Reading antibody substitutions against a BrnT family toxin

The target is a BrnT family toxin from Cyanophyceae: MELAFEWDKQKAKINQRKHNISFEEASTVFDDPLAVNFDDPDHSTGENRYLIIGLSDQGKFLFVSYTDRDHKIRLISARLVTPKERRYYERENPR

The starting antibody Fv, with its heavy and light chains each numbered sequentially, is: VH: EVQLVESGGGLVQPGGSLRLSCAASGFTLSNVAMHWVRQAPGKGLEWVAYIYPKRNLISYADSVKGRFTISADTSKNTAYLQMNSLRAEDTAVYYCARQRSLRSKAFAYWGQGTLVTVSS VL: DIQMTQSPSSLSASVGDRVTITCRASQSVGYLFAWYQQKPGKAPKLLIYSASSLQSGVPSRFSGSRSGTDFTLTISSLQPEDFATYYCQQSEGLKATFGQGTKVEIK

Structure prediction before any mutation:
């Protein structure tokens, strides 16, 4: 079984409207060999939250917020990276 | 059927060079991530190098950076590890391994290994 | 760089025992985590990928779990063929790191 994803359908609709990024596309960032993972220090109670920066299957650099829940990855939000975030990805993965 | 066959191991003096080959069958090498992993006698596994030919992505362990070069010849469906400036601590069985997928990154397929001995 | 602390380095257990092996990553690695079994003279065999997913052909007595940066391999009822050395592995970017291994001896 490959990595399983889940999300709240209403949050996915809001994210698509706000950022023009579907959670289906956001999930493909987890296939980027160069993706960089972080802990999310702003969330410590209940669920640990994480961040991933990577290249989607549509060629976009995305910043994706997620948590692990019941052996699945739960997507919380996804957006395009900022220039600073892109430089961080490139610094961690020199050509 | 996926198969990986390493070759090119042997006895070499310190400072010498050796090229290992990993012949792949049952899949197209250019479309997958491949690794070299070594294991010194009686010791644990040590990751050595990575190649993903489709995106020309290459990475090395610090212990071998600058001395070893990973490459692939997709027309021969073969990956290589060129080892230069060999040291006694490079003595190990060398495995090539293929990732299960880009997403899972676990090494689902392994060759039988080839022994490299670096000794005076 | 990410460091992997695997424990214990060795253990002895009886057939039928529940066996637990742990690895701790020095920082978050997401779900890019695997467990391997290696018997003497053979290449490693993948047991668990993506922290908790069972590889095809691996007996269901093997399971993996994650809690933060702590990863656990459990053998629910140890069998004689489970005598082996077990390695954890994380993947970060284009690199991988193995734990130092746990030798499981059957009493």
């Amino acid at each position: 079984m490959e990595l399983a994803f889940e999300w709240d359908k209403q949050k996915a609709k809001i994210n698509q409207r706000k950022h023009n990024i579907s959670f289906e596309e956001a999930s493909t960032v987890f296939d980027d060999p160069l993706a960089v993972n972080f802990d999310d220090p702003d969330h410590s109670t209940g669920e640990n939250r994480y961040l991933i920066i990577g290249l989607s299957d549509q060629g976009k650099f995305l910043f994706v917020s997620y948590t692990d829940r019941d052996h699945k990855i739960r997507l919380i939000s996804a957006r395009l990276v900022t220039p600073k975030e892109r430089r961080y990805y490139e610094r961690e993965n020199p050509r | 059927e996926v198969q990986l066959v390493e070759s090119g191991g042997g006895l070499v003096q310190p400072g010498g060079s050796l090229r290992l080959s990993c012949a792949a069958s049952g899949f197209t090498l250019s479309n997958v991530a491949m690794h070299w992993v070594r294991q010194a006698p009686g010791k644990g596994l040590e990751w050595v190098a990575y190649i993903y030919p489709k995106r020309n992505l290459i990475s090395y362990a610090d212990s071998v950076k600058g001395r070893f070069t990973i490459s692939a010849d997709t027309s021969k469906n073969t990956a290589y590890l060129q080892m230069n400036s060999l040291r006694a601590e490079d003595t190990a069985v060398y495995y090539c391994a293929r990732q299960r997928s880009l997403r899972s990154k676990a090494f689902a397929y392994w060759g039988q290994g080839t022994l490299v001995t670096v000794s005076s | 760089d990410i460091q992997m602390t695997q424990s214990p380095s060795s253990l002895s257990a009886s057939v039928g025992d529940r066996v637990t092996i742990t690895c701790r990553a020095s920082q978050s690695v997401g779900y890019l985590f695997a467990w391997y079994q290696q018997k003497p003279g053979k290449a490693p065999k993948l047991l668990i990928y993506s922290a908790s997913s069972l590889q095809s052909g691996v007996p269901s007595r093997f399971s993996g779990s994650r809690s933060g940066t702590d990863f656990t391999l459990t053998i629910s009822s140890l069998q004689p063929e489970d005598f082996a050395t077990y390695y954890c592995q994380q993947s970060e970017g284009l690199k991988a790191t193995f734990g130092q291994g746990t030798k499981v001896e059957i009493k």

All structures and binding outcomes here are model predictions, and none has been measured.

The first round makes heavy L102V in CDR-H3, where the leucine only grazes target D31 and P33. The modelled interface deteriorates, and the starting design stays. The variant cannot be placed reliably on the target, so its contacts are unknown. Valine is shorter and branches next to the backbone, which may suit this loop less well.

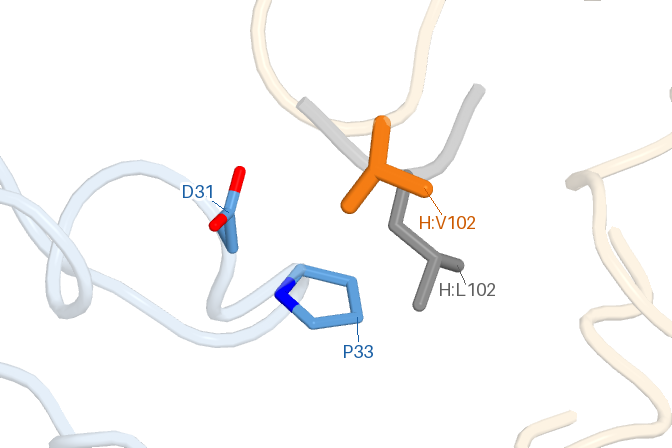
Heavy L102V near target D31 and P33, with the old side chain in gray, the new one in orange and target residues in blue. In every panel, a dashed line is a polar contact in that particular model; a bond that most other predictions lack is treated as absent in the text.

Next comes heavy R55H + light L94F. The CDR-H2 arginine forms a salt bridge with target D32, and the CDR-L3 leucine rests against target P33 and L34. The modelled interface deteriorates and the pair is dropped. No dependable binding geometry emerges. Histidine is shorter and mostly neutral, while phenylalanine is bulkier than leucine, so either could be responsible.

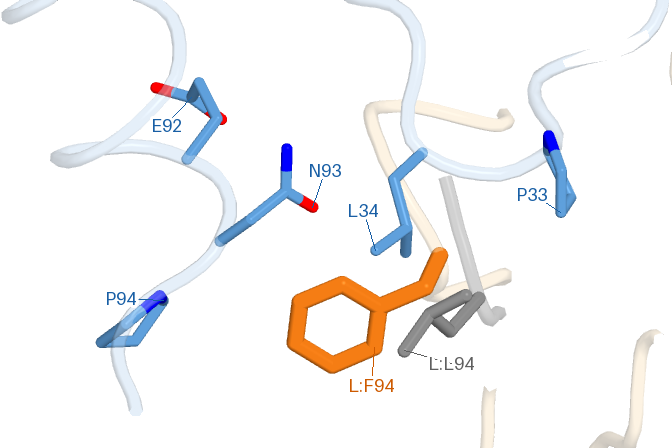
Light L94F with target P33, L34 and N93.

Heavy R103Y + heavy K105Q changes CDR-H3. R103 lies against target L3 and F5 and pairs with D31, while K105 hydrogen-bonds to the backbone of target P33. This makes the modelled interface deteriorate, and neither substitution is kept. The docking is uncertain, but removing positive charge beside an acidic part of the target is a plausible cost.

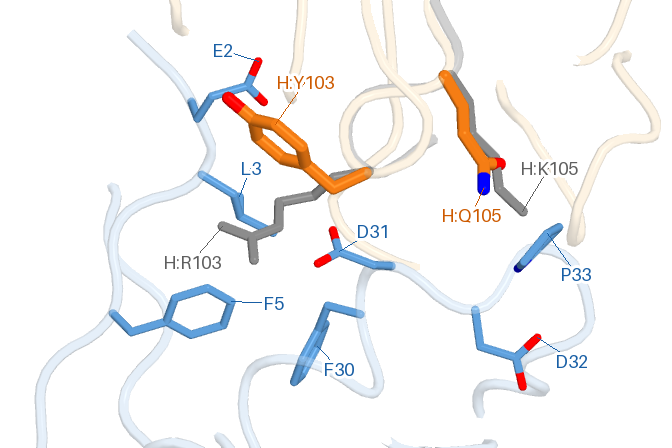
Heavy R103Y + heavy K105Q, overlaid on the earlier pose, with target L3, F5, D31 and P33.

Light L94I revisits the leucine that sits on target P33 and L34, this time alone. The modelled interface deteriorates, so leucine remains. The model settles on no clear arrangement. Since isoleucine has the same size and similar hydrophobicity, shape probably matters here, a reading that also fits the round containing phenylalanine.

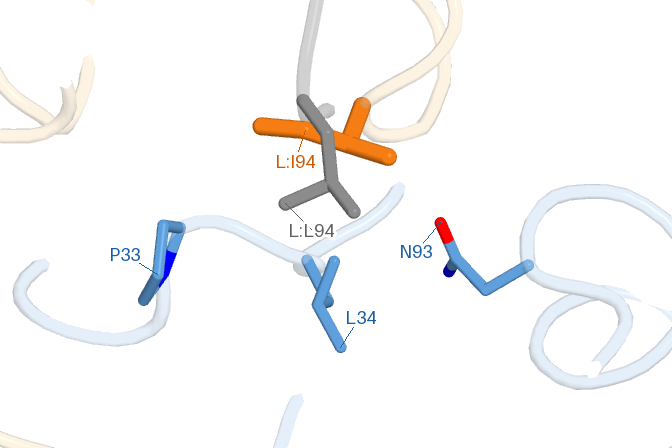
Light L94I beside target P33, L34 and N93.

In heavy L57E + heavy K105H, the CDR-H2 leucine covers target P33 and L34, and the lysine bonds to the P33 backbone. With this pair the modelled interface deteriorates, and it is set aside. Its placement is unreliable. Glutamate would bring charge onto a nonpolar patch and histidine may lack lysine's reach, but their effects cannot be separated.

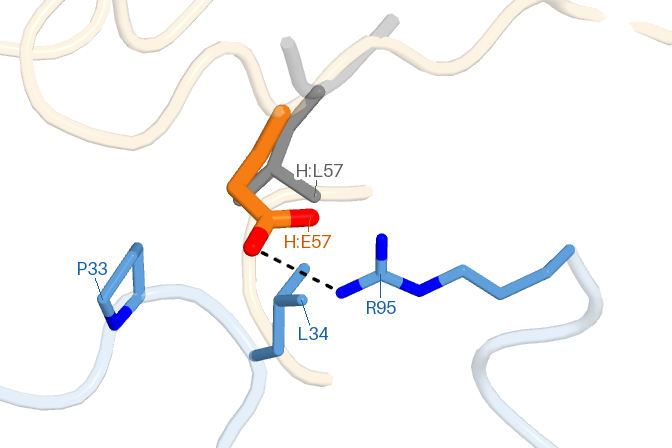
Heavy L57E with target P33, L34 and R95.

Heavy S104Q + light S50A replaces serines in CDR-H3 and CDR-L2, neither in steady contact with the target. The modelled interface deteriorates, leaving the starting design in place. There is no trustworthy complex to inspect, and the old contacts do not explain the result.

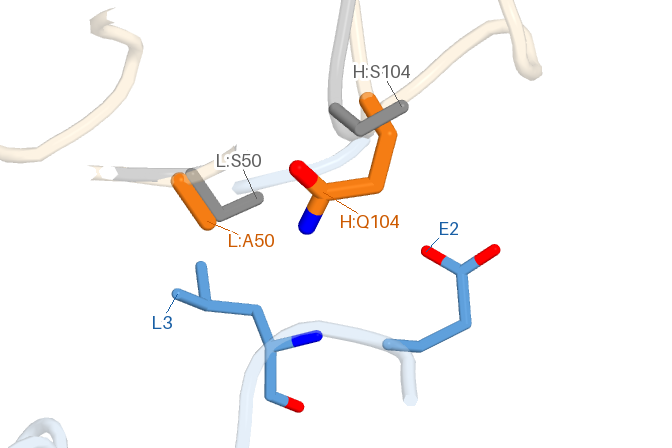
Heavy S104Q + light S50A, overlaid on the earlier pose, near target E2 and L3.

The following round is heavy L102A + light Y31L. The leucine brushes target D31 and P33, and the CDR-L1 tyrosine lies against target L3 and I73. Here the modelled interface deteriorates, and both substitutions are discarded. The binding mode is unresolved. Both side chains shrink, so lost packing is a reasonable guess, as it could be for heavy L102V.

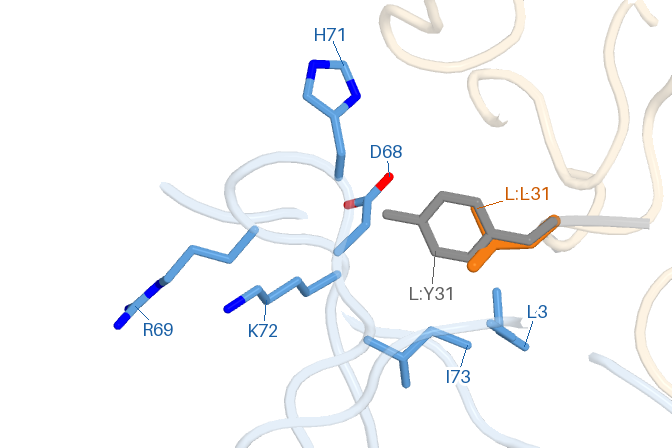
Light Y31L, overlaid on the earlier pose, with target L3, D68 and I73.

Light G30V adds a side chain to a CDR-L1 position with no lasting target contact. The modelled interface improves greatly, and this becomes the best design so far. The valine nestles against target Y50 and Y66, both in strands. It probably buries aromatic surface that glycine left uncovered, and it may also stiffen the loop.

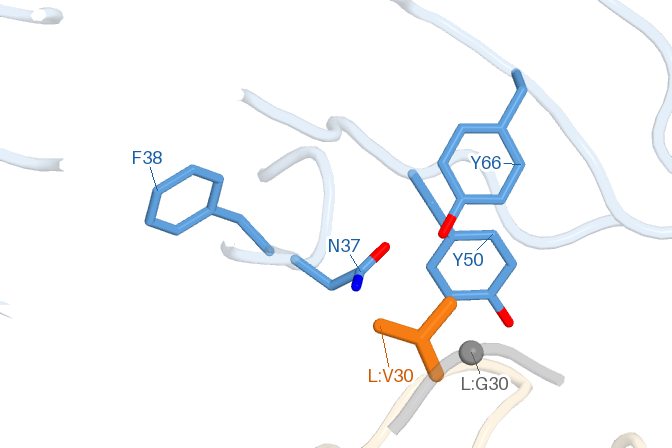
Light G30V with target N37, F38, Y50 and Y66.

On that background comes light Y31P + light S50N. The tyrosine now contacts target L3, F30, Y66 and I73, while the serine just reaches L3. The modelled interface deteriorates sharply, so the pair is dropped. No reliable complex is predicted. Proline removes the aromatic ring and constrains the backbone, although the asparagine may contribute too.

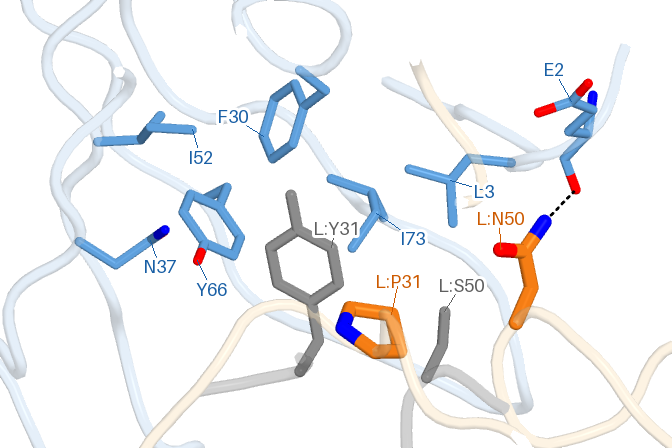
Light Y31P + light S50N with target L3, F30, Y66 and I73.

Light Y31G changes only that tyrosine, with its contacts to target L3, F30, Y66 and I73. The modelled interface deteriorates severely, and tyrosine stays. The variant has no well-defined position on the target. This round isolates the residue, and together with the leucine and proline variants it suggests that this hydrophobic patch needs a large ring.

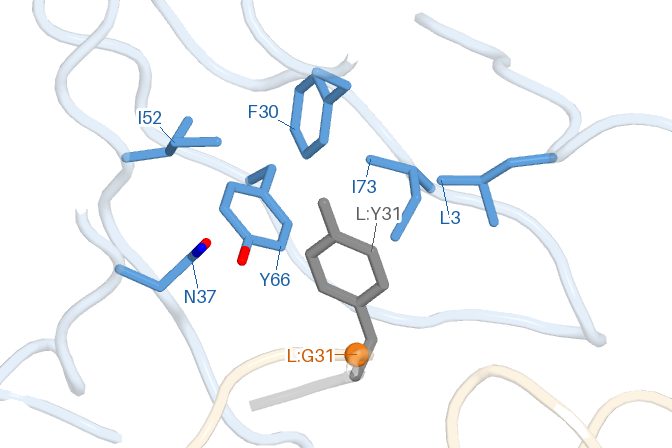
Light Y31G, overlaid on the earlier pose, with target L3, F30, Y66 and I73.

Heavy K105W + light S53H alters the lysine bonded to the backbone of target P33 and a CDR-L2 serine that skims target H71. The result is a large deterioration of the modelled interface, and neither is retained. The complex is too uncertain to read. Tryptophan may crowd the site, but every replacement of heavy K105 has come with a second substitution, so the lysine's importance is only suggested.

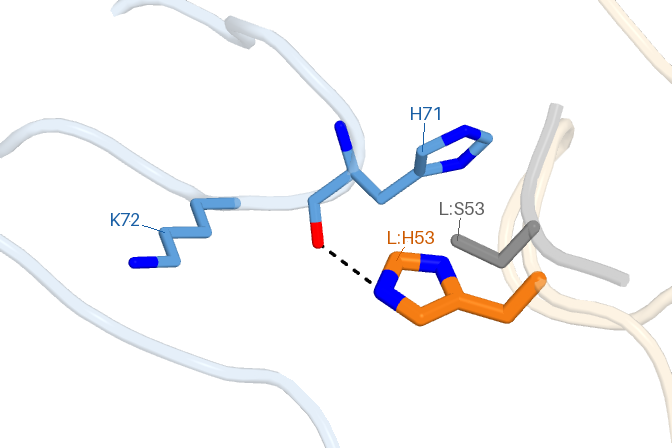
Light S53H near target H71 and K72.

Heavy R103K swaps one positive residue for another. The arginine lies along target L3, F5, F30 and D31 and forms a salt bridge with D31. The modelled interface deteriorates, so arginine is kept. Lysine touches the same residues and preserves the bridge, so the contacts do not explain the loss. Arginine's flat guanidinium group may offer a combination of packing and hydrogen bonding that neither lysine nor tyrosine matches.

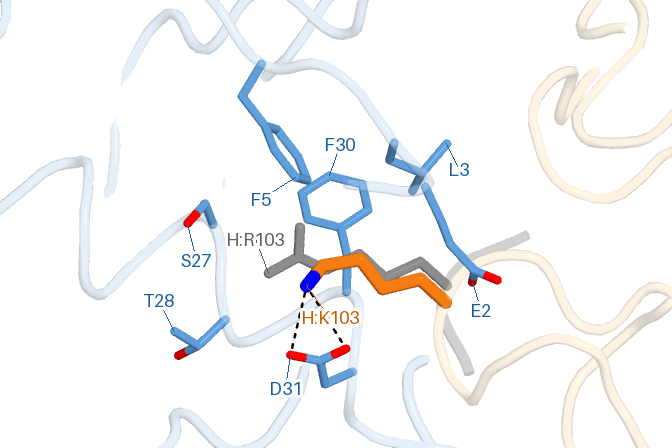
Heavy R103K with target L3, F5, F30 and D31.

Light S52R lengthens a CDR-L2 residue that makes only glancing contact with target H71. The modelled interface improves, and the substitution joins light G30V in the best design so far. The arginine forms a salt bridge with target D68, and heavy R103 gains a hydrogen bond to the backbone of target L3. A long, positive side chain likely helps by reaching an acid that serine could not.

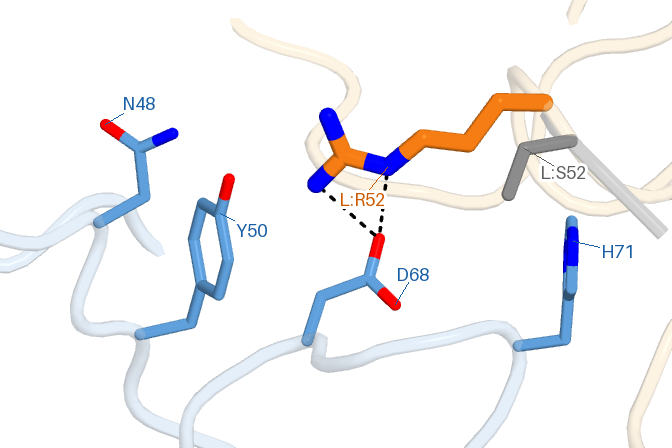
Light S52R with target Y50, D68 and H71.

Heavy Q99E + light K95T involves CDR-H3 and CDR-L3 residues that have no stable contact with the target. Together they improve the modelled interface, and both are carried forward. The new residues make no steady contact either, so any effect is presumably indirect, perhaps through loop shape or charge balance. Neither can be credited alone.

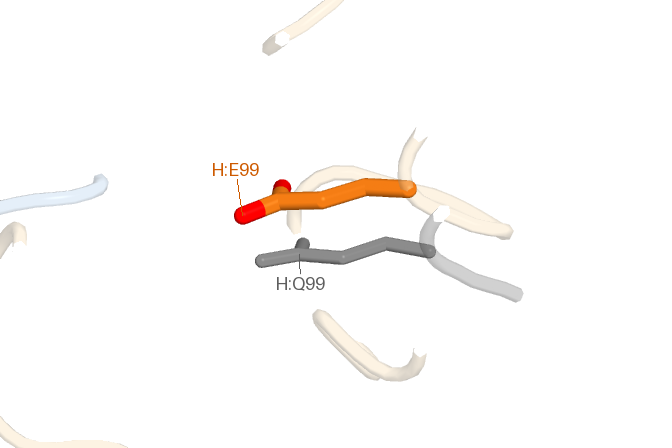
Heavy Q99E, with no target residue close enough to be drawn.

Light G93A adds a methyl group in CDR-L3, where the glycine lightly touches target P33 and R91. The modelled interface deteriorates markedly, and glycine remains. Alanine only brushes target P33, A35 and N93, while heavy R100 and R103 both lose their salt bridges to target E2. The loop may need glycine's small size or backbone freedom, with a local disturbance shifting how the whole antibody sits.

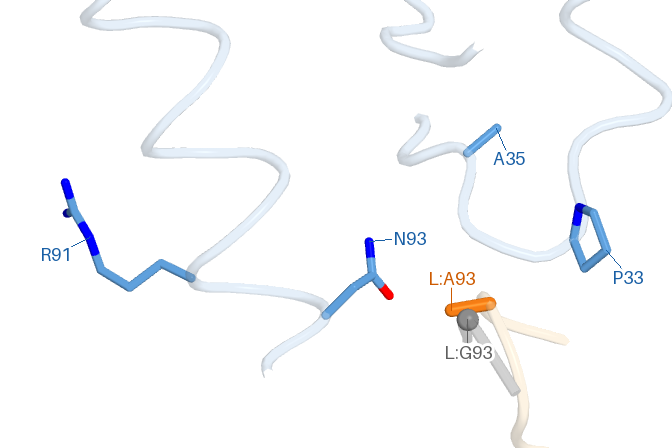
Light G93A with target P33, A35, R91 and N93.

Light V30W enlarges the valine, which at this stage contacts target N37, Y50 and Y66. The modelled interface deteriorates, so valine is retained. Tryptophan spreads over target L3, Y50, D68, K72 and I73, and light V29 and Y31 pick up target N37. However, heavy R100 loses its bridge to target E2, and heavy R103 loses its packing on E2 and its bond to the L3 backbone. This position seems to suit a side chain larger than glycine's but compact enough to leave CDR-H3 seated.

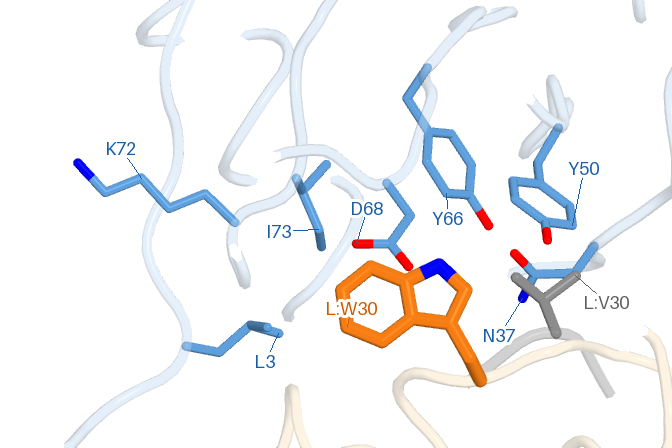
Light V30W with target L3, Y50, D68, K72 and I73.

Heavy P53T replaces a CDR-H2 proline that makes no persistent target contact. The modelled interface improves, giving a new best design so far. Threonine has no steady contact either. Elsewhere, light V30 gains target F38 and leaves Y66, and light R52 stops packing against target H71. Releasing the proline may let the antibody settle differently, though these shifts do not clearly account for the gain.

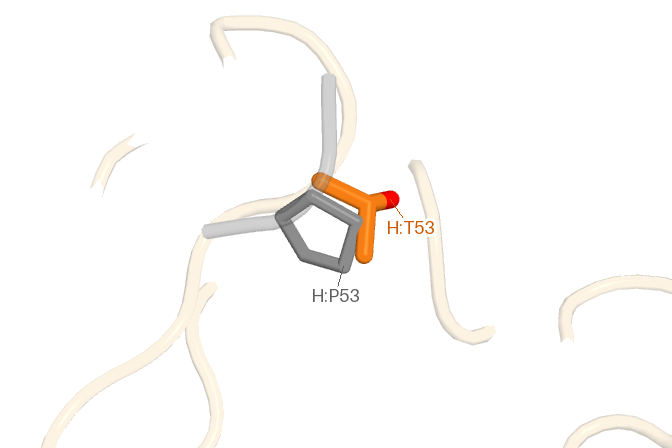
Heavy P53T, with no target residue near enough to show.

Light S28W changes a CDR-L1 serine that hydrogen-bonds to target D39 and has a backbone hydrogen bond with target R95. The modelled interface deteriorates substantially, and the substitution is rejected. Tryptophan merely leans on D39, and light E92 loses its salt bridges to target R91 and R95. A bulky ring probably disrupts a polar network that a small hydroxyl fits.

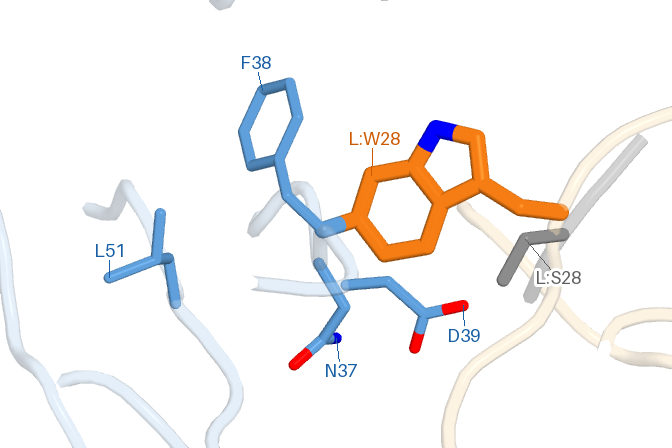
Light S28W with target N37, F38 and D39.

The best design overall carries heavy P53T + heavy Q99E + light G30V + light S52R + light K95T. Its modelled interface is greatly improved over the start and is predicted with confidence. Its sequence is: VH: EVQLVESGGGLVQPGGSLRLSCAASGFTLSNVAMHWVRQAPGKGLEWVAYIYTKRNLISYADSVKGRFTISADTSKNTAYLQMNSLRAEDTAVYYCARERSLRSKAFAYWGQGTLVTVSS VL: DIQMTQSPSSLSASVGDRVTITCRASQSVVYLFAWYQQKPGKAPKLLIYSARSLQSGVPSRFSGSRSGTDFTLTISSLQPEDFATYYCQQSEGLTATFGQGTKVEIK

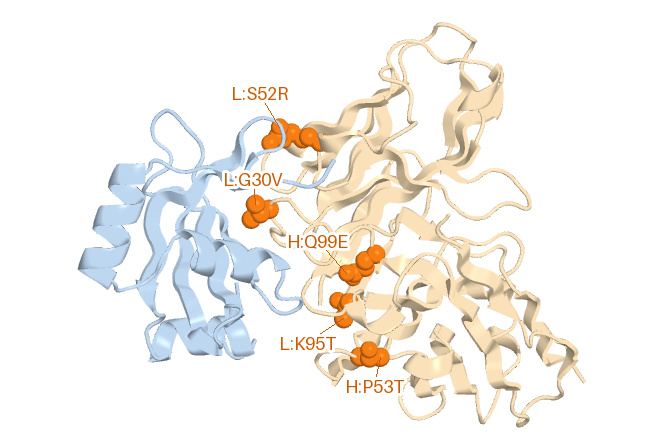
The final complex, with the target in pale blue, the antibody in pale orange and side chains that differ from the start as orange spheres.

Against this target, the predictions favor positive side chains facing its acids: heavy R100 and R103 at target E2, heavy R103 at D31, heavy R55 at D32, light R52 at D68 and light framework R66 at D39. At heavy 103, arginine is preferred even to lysine. Polar contacts also run from heavy K105 to the target P33 backbone, from a small light S28 to target D39, and from acidic light E92 to target R91 and R95.

The nonpolar patches favor well-matched shapes. Target P33 and L34 are covered by heavy L57 and light L94, with heavy Y52 also on P33, and heavy L102 rests on nearby D31. Target L3 takes the ring of light Y31, and the strand surface around target N37, F38 and Y50 takes a compact valine at light 30, the largest modelled gain. The predictions argue against bulk at light 28 and 30, adding a side chain at light 93, stripping the ring from light 31, and assuming that a similar residue can replace heavy L102 or light L94. They favor exploring loop positions with little or no target contact, as long as the salt bridges of CDR-H3 survive.